The surface this nanobody covers is on the biotin carboxyl carrier protein subunit of acetyl-CoA carboxylase from Pseudomonadota. It takes in the target's N-terminal strand and the loop after it, a hydrophobic patch beside a second strand, and a nearby acidic loop. The structures and outcomes here are all computed, so read every effect on binding as a prediction, not a measurement.

Target sequence: TSTPLLGADSGVLVALEVAEGERVRAGQRVAILEAMKMEFEVKAPGGGIVRRLAASLGEPLEEGATLLFLEPTEDD

Starting nanobody: EVQLVESGGGLVQAGGSLRLSCAASGFLSDKIVTYWYRQAPGKEREWVAAITRGGSTAYADSVKGRFTISRDNSKNTVYLQMNSLKPEDTAVYYCNVLEFRPGRPSESYWGQGTQVTVSS

The predicted pose of the binder on its target:
Amino acid sequence: TSTPLLGADSGVLVALEVAEGERVRAGQRVAILEAMKMEFEVKAPGGGIVRRLAASLGEPLEEGATLLFLEPTEDD
Amino acid sequence: EVQLVESGGGLVQAGGSLRLSCAASGFLSDKIVTYWYRQAPGKEREWVAAITRGGSTAYADSVKGRFTISRDNSKNTVYLQMNSLKPEDTAVYYCNVLEFRPGRPSESYWGQGTQVTVSS
Repeated sequence: TSTPLLGADSGVLVALEVAEGERVRAGQRVAILEAMKMEFEVKAPGGGIVRRLAASLGEPLEEGATLLFLEPTEDD
Repeated sequence: EVQLVESGGGLVQAGGSLRLSCAASGFLSDKIVTYWYRQAPGKEREWVAAITRGGSTAYADSVKGRFTISRDNSKNTVYLQMNSLKPEDTAVYYCNVLEFRPGRPSESYWGQGTQVTVSS
């Protein structure tokens, strides 16, 4: 089951550094959000496979919007 | 340092209810998302539910309509109300906090888990 990676605030997706199907490791940067003139780097909380991108570059996002879906794996 | 402690697990009959708690200690910013995951023996960890500090929620399809995630900001605690429990819900339940930090990478914190066992 894939986990939605949610944004914690409204803002704009200014970088998306992963593609669907890509394997990511814990701590790998996957996105950058801009909110209130500050940048927030979003790292994968654990290793997994990107199953779906749910937001587009430049898209204004509401608080709690899904950025992507990540299927966790058991590797570190 | 931030610590998360889950509680509220136990043994319950099918059809019953439990309420799990995830209590955070230490400093966390307002820009957090709290997730519940579960892992049954021999299976991969799966996501169950999520809530933002602002109250937006999401649920896995397998628990929609049965589980409710909520938060009490005065206690820095997130709850998972689990109703209509099934044996398939048997697992260790973990909370996870993803903290968004301005000008810094996000940080992830995990609790040690609480066992839920649902008997048939």

Numbering runs sequentially along each chain, without an antibody scheme. Mutations are always in the nanobody, and each mutant is built on and compared with the working design, meaning the best one so far.

Mutant 1 is Ser56His in CDR2, where the serine hydrogen-bonds to the target's Glu63. The change is predicted to strengthen binding, and it enters the working design. Histidine gives up that bond but packs against neighboring Gly64 and bonds to its backbone. Glycine leaves the main chain exposed, which probably suits a flat, polar ring.

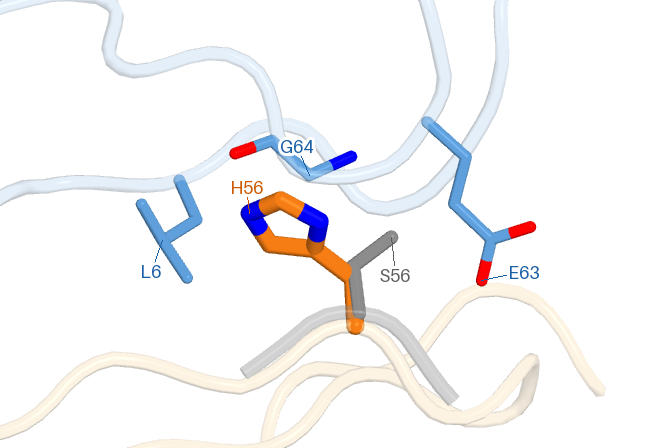
Ser56His near target Leu6, Glu63 and Gly64, with the old side chain gray, the new one orange and target residues blue. Dashes in these pictures mark polar contacts in a single prediction; the description keeps to bonds found in a majority of the models.

Mutant 2, Phe100Trp, alters a CDR3 residue lying against the target's Gly7, Ala8, Leu33, Phe40 and Val42. It is expected to enhance affinity and is carried forward. Tryptophan keeps those contacts and reaches Asp9, while the binder's Lys31 now touches target Phe40. The larger ring likely covers this mostly hydrophobic patch more completely.

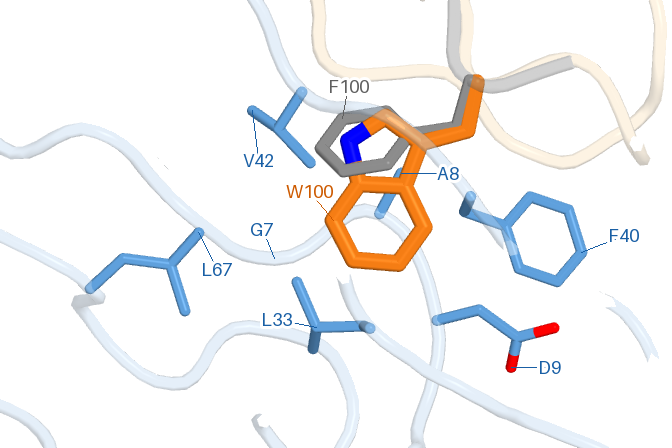
Phe100Trp among target Gly7, Ala8, Asp9, Leu33, Phe40, Val42 and Leu67.

Mutant 3 combines Thr52Asn in CDR2 with Leu98Trp and Gly103Val in CDR3. Thr52 packs against and hydrogen-bonds to target Glu63, Leu98 grazes Leu5 and Lys43, and Gly103 pairs backbone to backbone with Glu39. The combination is far inferior by the score and is dropped. No reliable bound arrangement emerges. Valine might distort a turn that needs glycine, but any of the three could be responsible.

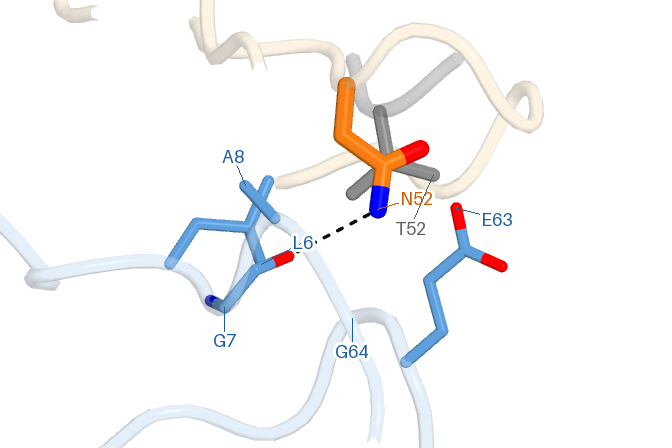
Thr52Asn beside target Leu6, Gly7, Ala8, Glu63 and Gly64.

Mutant 4 is Tyr35Trp at the end of CDR1. The tyrosine rests on target Thr3 and hydrogen-bonds to the backbone of Pro4 and Leu6. This is predicted to weaken binding greatly, so it is set aside. Tryptophan keeps the Thr3 contact and the Pro4 bond and adds packing on Leu5, and the binder's Trp47 bonds to the backbone of target Ser2. The Leu6 bond is gone, which may matter in this setting, although the contacts hardly explain so large a drop.

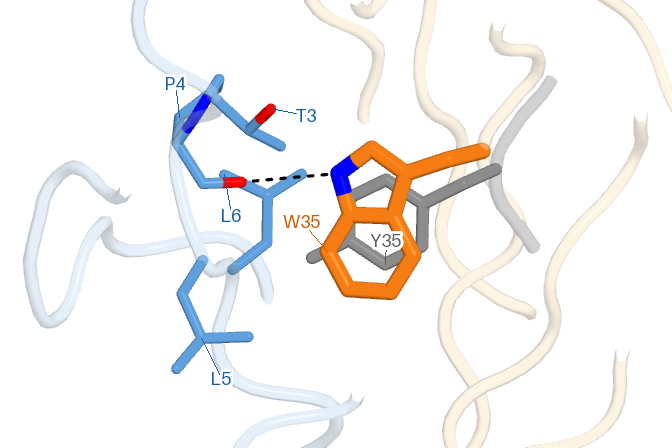
Tyr35Trp against target Thr3, Pro4, Leu5 and Leu6.

In mutant 5, Pro105Arg replaces a CDR3 proline that sits against target Glu41 and Lys43. Affinity is expected to fall, and the proline stays. Arginine still touches Lys43 but brings like charges together. The binder's Ser106 loses its backbone pairing with Glu41, and Leu98 takes over from Ser108 against target Pro45. Repulsion may contribute, as may a loop that shifts without proline's rigidity.

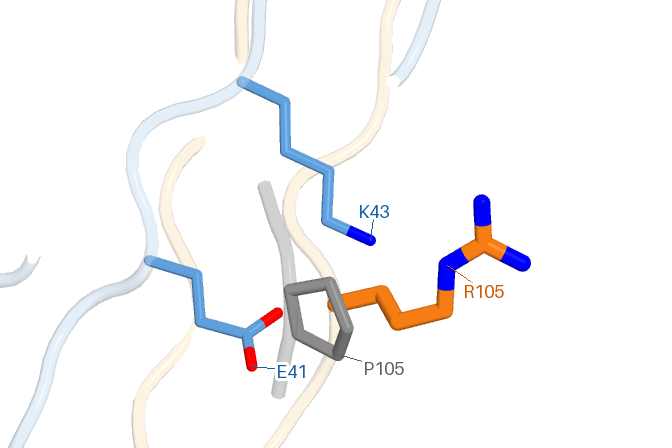
Pro105Arg next to target Glu41 and Lys43.

Mutant 6, Tyr35Leu, changes the tyrosine that meets target Thr3, Pro4 and Leu6. By the score it is much inferior to the working design. Leucine makes no consistent contact with the target, presumably because it is shorter and has no polar group to offer the strand's backbone.

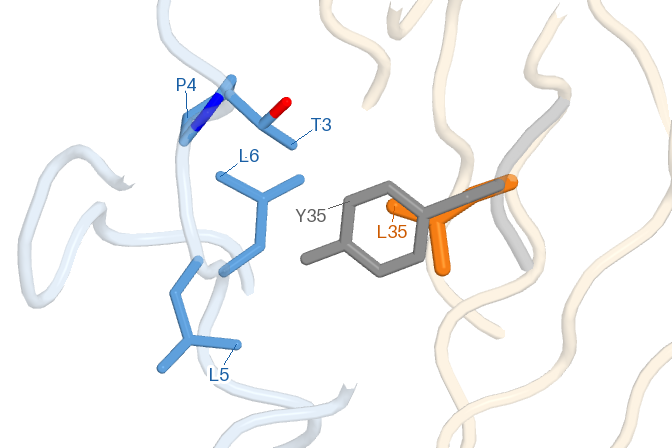
Tyr35Leu alongside target Thr3, Pro4, Leu5 and Leu6.

Mutant 7 brings together Tyr35Phe, Arg101Lys and Ser106Thr. Tyr35 holds the target's N-terminal strand, while in CDR3 Arg101 brushes Glu39 and Phe40, and Ser106 pairs with the Glu41 backbone and bonds to that of Lys43. The set is predicted to weaken binding severely and is not kept. The complex cannot be modeled with confidence. Phenylalanine lacks tyrosine's hydrogen-bonding hydroxyl, a plausible cost, but its effect cannot be separated from the other two.

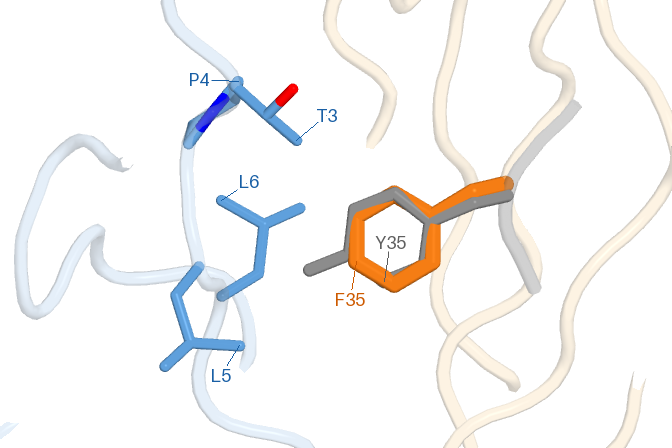
Tyr35Phe with target Thr3, Pro4, Leu5 and Leu6.

Mutant 8 is Ser108Asn, at a CDR3 position touching target Pro45. Expected affinity is about the same, so the working design keeps serine. Asparagine holds the contact and adds a hydrogen bond to the Pro45 backbone. The new bond may do little more than replace one with water.

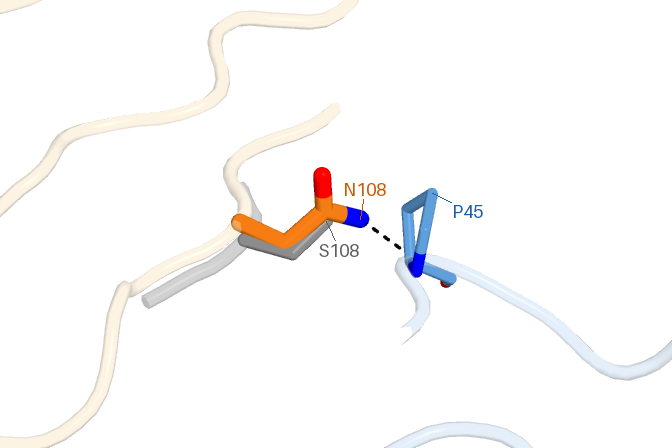
Ser108Asn beside target Pro45.

Mutant 9 carries Val33Lys, Tyr35Phe and Pro102Trp. In CDR1, Val33 sits against target Leu6 and Ala8 and Tyr35 bonds to the N-terminal strand, while Pro102 in CDR3 lies on Met38 and Phe40. Together they are expected to reduce affinity sharply, and none is retained. There is no trustworthy bound structure to inspect. A charge in a nonpolar spot, a missing hydroxyl and a bulky ring in place of proline are all possible causes.

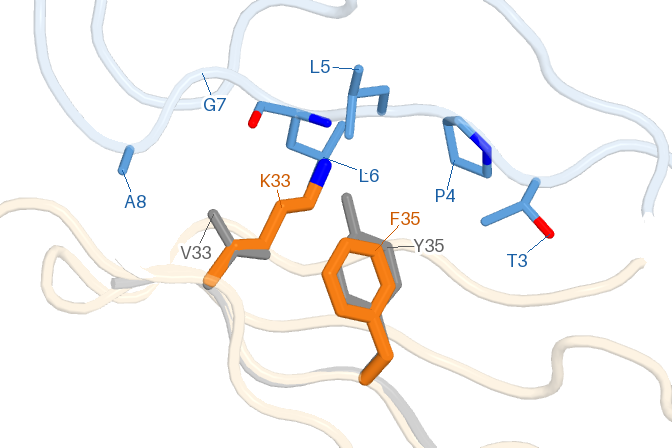
Tyr35Phe and Val33Lys, overlaid on the earlier design's pose, with target residues Thr3 through Ala8.

Mutant 10, Ser106Ala, takes the hydroxyl off the serine that bonds to the backbone of target Glu41 and Lys43. It proves far inferior by the score and is discarded. Alanine touches Lys43 and bonds to it through its own backbone, but the Glu41 pairing disappears. The binder's Pro105 leaves Lys43 and Ser108 leaves Pro45, though His56 gains a bond to the Glu63 backbone. The hydroxyl seems to help keep this stretch of CDR3 aligned with the target strand.

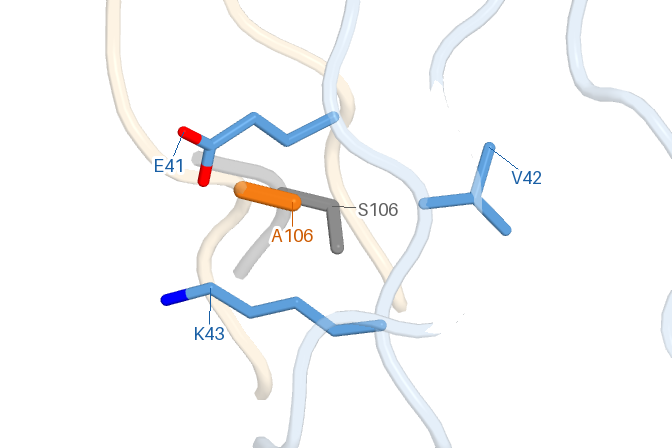
Ser106Ala near target Glu41, Val42 and Lys43.

Mutant 11 is Pro105Asn, again at the proline resting on target Glu41 and Lys43. It is predicted to weaken binding and goes no further. Asparagine finds no lasting contact, the binder's Ser106 loses its backbone pairing with Glu41 and its bond to Lys43, and Leu98 again replaces Ser108 at Pro45. Since a neutral residue disturbs the same neighbors as arginine, the shared problem is probably the loss of proline's shape.

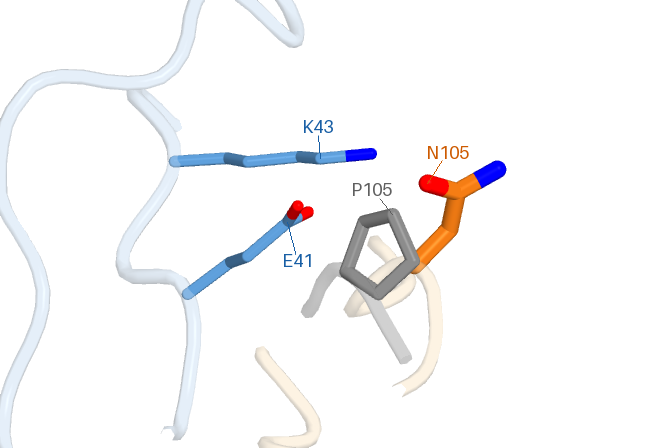
Pro105Asn by target Glu41 and Lys43.

Mutant 12 makes Gly54Pro in CDR2, where the glycine backbone hydrogen-bonds to target Glu63. The substitution is expected to reduce affinity, so glycine remains. Proline touches Glu63 without bonding to it. It has no backbone NH to donate, which is the likely explanation.

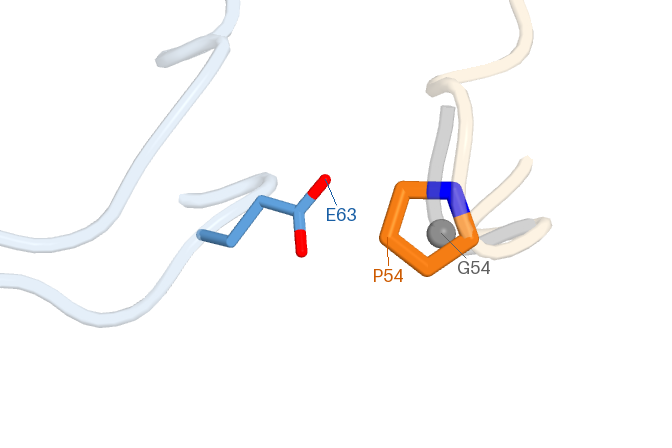
Gly54Pro facing target Glu63.

Mutant 13, Ile32Val, shortens a CDR1 residue that only skims target Ala8. The score is essentially unchanged, and the mutation is not adopted. Valine is just as marginal a contact, so the missing methyl group probably did little at the interface.

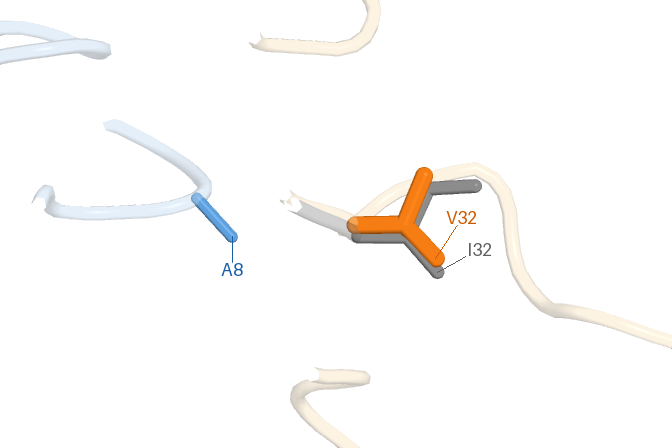
Ile32Val near target Ala8.

Mutant 14 groups Tyr35Phe, Gly54Ser and Asn96Phe. Tyr35 bonds to the backbone of target Pro4 and Leu6, Gly54 bonds to Glu63, and Asn96, at the base of CDR3, makes only glancing contact with Pro45. The group is predicted to weaken binding drastically and is left behind. No dependable docking arrangement is found. Every mutant containing Phe35 has ended this way, which casts suspicion on it, but it never appears alone.

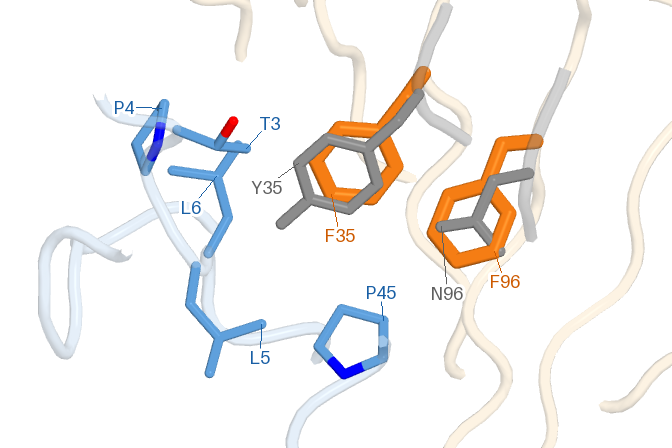
Tyr35Phe and Asn96Phe with target Thr3, Pro4, Leu5, Leu6 and Pro45.

Mutant 15 is Lys31Tyr in CDR1. The lysine touches target Asp9 and Phe40 and forms a salt bridge with Asp9. Predicted binding holds about level, and the working design stays as it is. Tyrosine packs against the same residues without the salt bridge, suggesting that the charge pair is worth little or that the ring makes up for it.

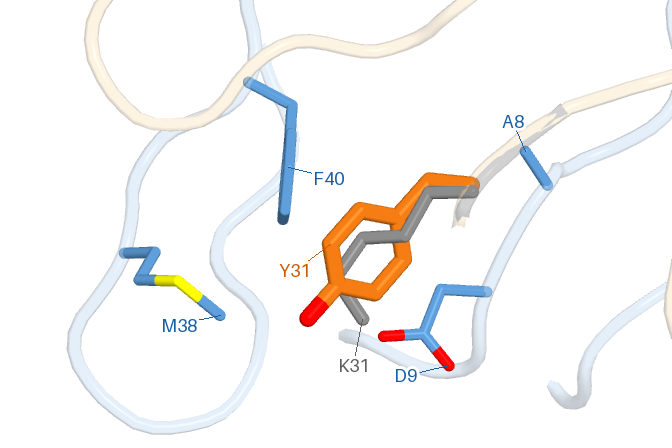
Lys31Tyr near target Ala8, Asp9, Met38 and Phe40.

Mutant 16, Val33Tyr, enlarges the residue tucked against target Leu6 and Ala8. A steep reduction in affinity is expected, so valine is retained. The modeled complex has no convincing orientation. The site most likely lacks room for tyrosine, which would also fit the result with lysine here in mutant 9.

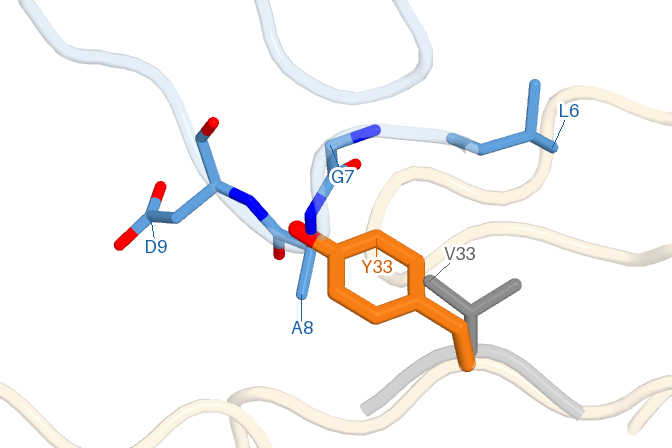
Val33Tyr, overlaid on the earlier design's pose, with target Leu6, Gly7, Ala8 and Asp9.

Mutant 17 is Trp100Leu, at the ring spanning target Gly7, Ala8, Asp9, Leu33, Phe40 and Val42. This one is greatly inferior by the score and is rejected. Leucine reaches only Ala8, Phe40 and Val42. Tryptophan, phenylalanine and leucine thus rank in order of size, suggesting that the patch rewards broad coverage as well as hydrophobicity.

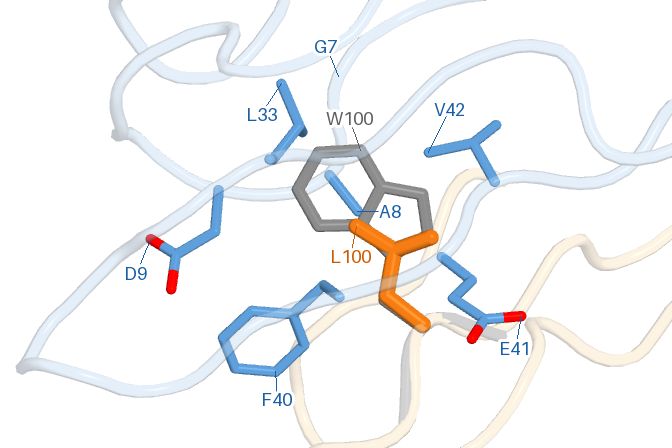
Trp100Leu among target Gly7, Ala8, Asp9, Leu33, Phe40, Glu41 and Val42.

Mutant 18 joins Tyr35Trp with Arg53Gly in CDR2 and Arg104Lys in CDR3. Tyr35 rests on target Thr3 and bonds to the Pro4 and Leu6 backbone, while Arg53 and Arg104 lie at the fringes of Glu63 and Glu41, respectively. The combination is predicted to strengthen binding and becomes the working design. Trp35 packs on Thr3, Leu5 and now Pro45, and bonds to the Pro4 backbone. The binder's Tyr37 gains a hydrogen bond to Thr3 and a contact with Pro72, and Thr52 reaches Leu6. Gly53 and Lys104 remain peripheral.

Tyr35Trp alone did very poorly, so its effect depends on context. One or both accompanying changes may let the nanobody settle so that the larger ring fits, but the contacts do not show how, and no single mutation can take the credit.

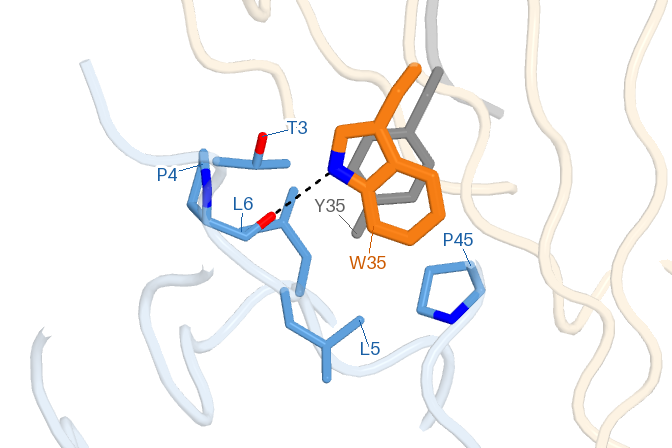
Tyr35Trp with target Thr3, Pro4, Leu5, Leu6 and Pro45.

The best design overall is mutant 18, carrying Tyr35Trp, Arg53Gly, Ser56His, Phe100Trp and Arg104Lys. It is far superior to the starting nanobody by the score, and its interface is modeled with confidence.

Final nanobody: EVQLVESGGGLVQAGGSLRLSCAASGFLSDKIVTWWYRQAPGKEREWVAAITGGGHTAYADSVKGRFTISRDNSKNTVYLQMNSLKPEDTAVYYCNVLEWRPGKPSESYWGQGTQVTVSS

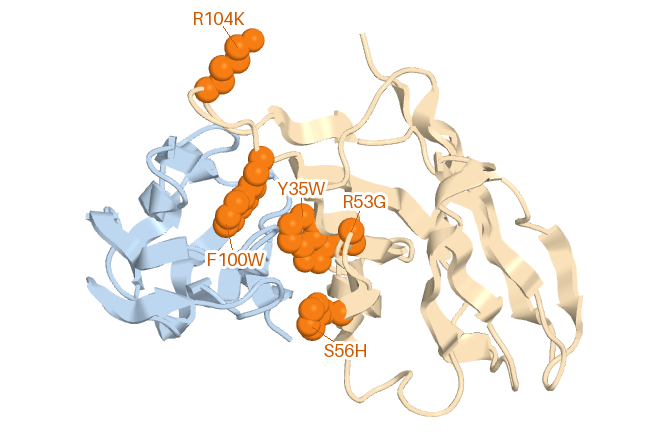
The whole final complex, with the target pale blue, the binder pale orange and side chains that differ from the start shown as orange spheres.

For this target, the predictions favor a large aromatic at binder position 100, preferably tryptophan, over the patch around target Leu33, Phe40 and Val42. Against the N-terminal strand they favor a compact valine at binder position 33 and a ring that can donate a hydrogen bond at 35. That means tyrosine, or tryptophan when accompanied by Gly53 and Lys104. Along target Glu39 to Lys43, they favor keeping the binder's Pro105 and Ser106, which appear to maintain the backbone pairing. At the target's Glu63 and Gly64, they favor the binder's His56 and a free backbone NH at position 54.

Binder positions 31, 32 and 108 tolerate the substitutions tried, with no clear gain. The things to avoid are leucine at 35 or 100, bulk at 33, proline at 54, and loss of the proline at 105 or the hydroxyl at 106, while phenylalanine at 35 remains suspect.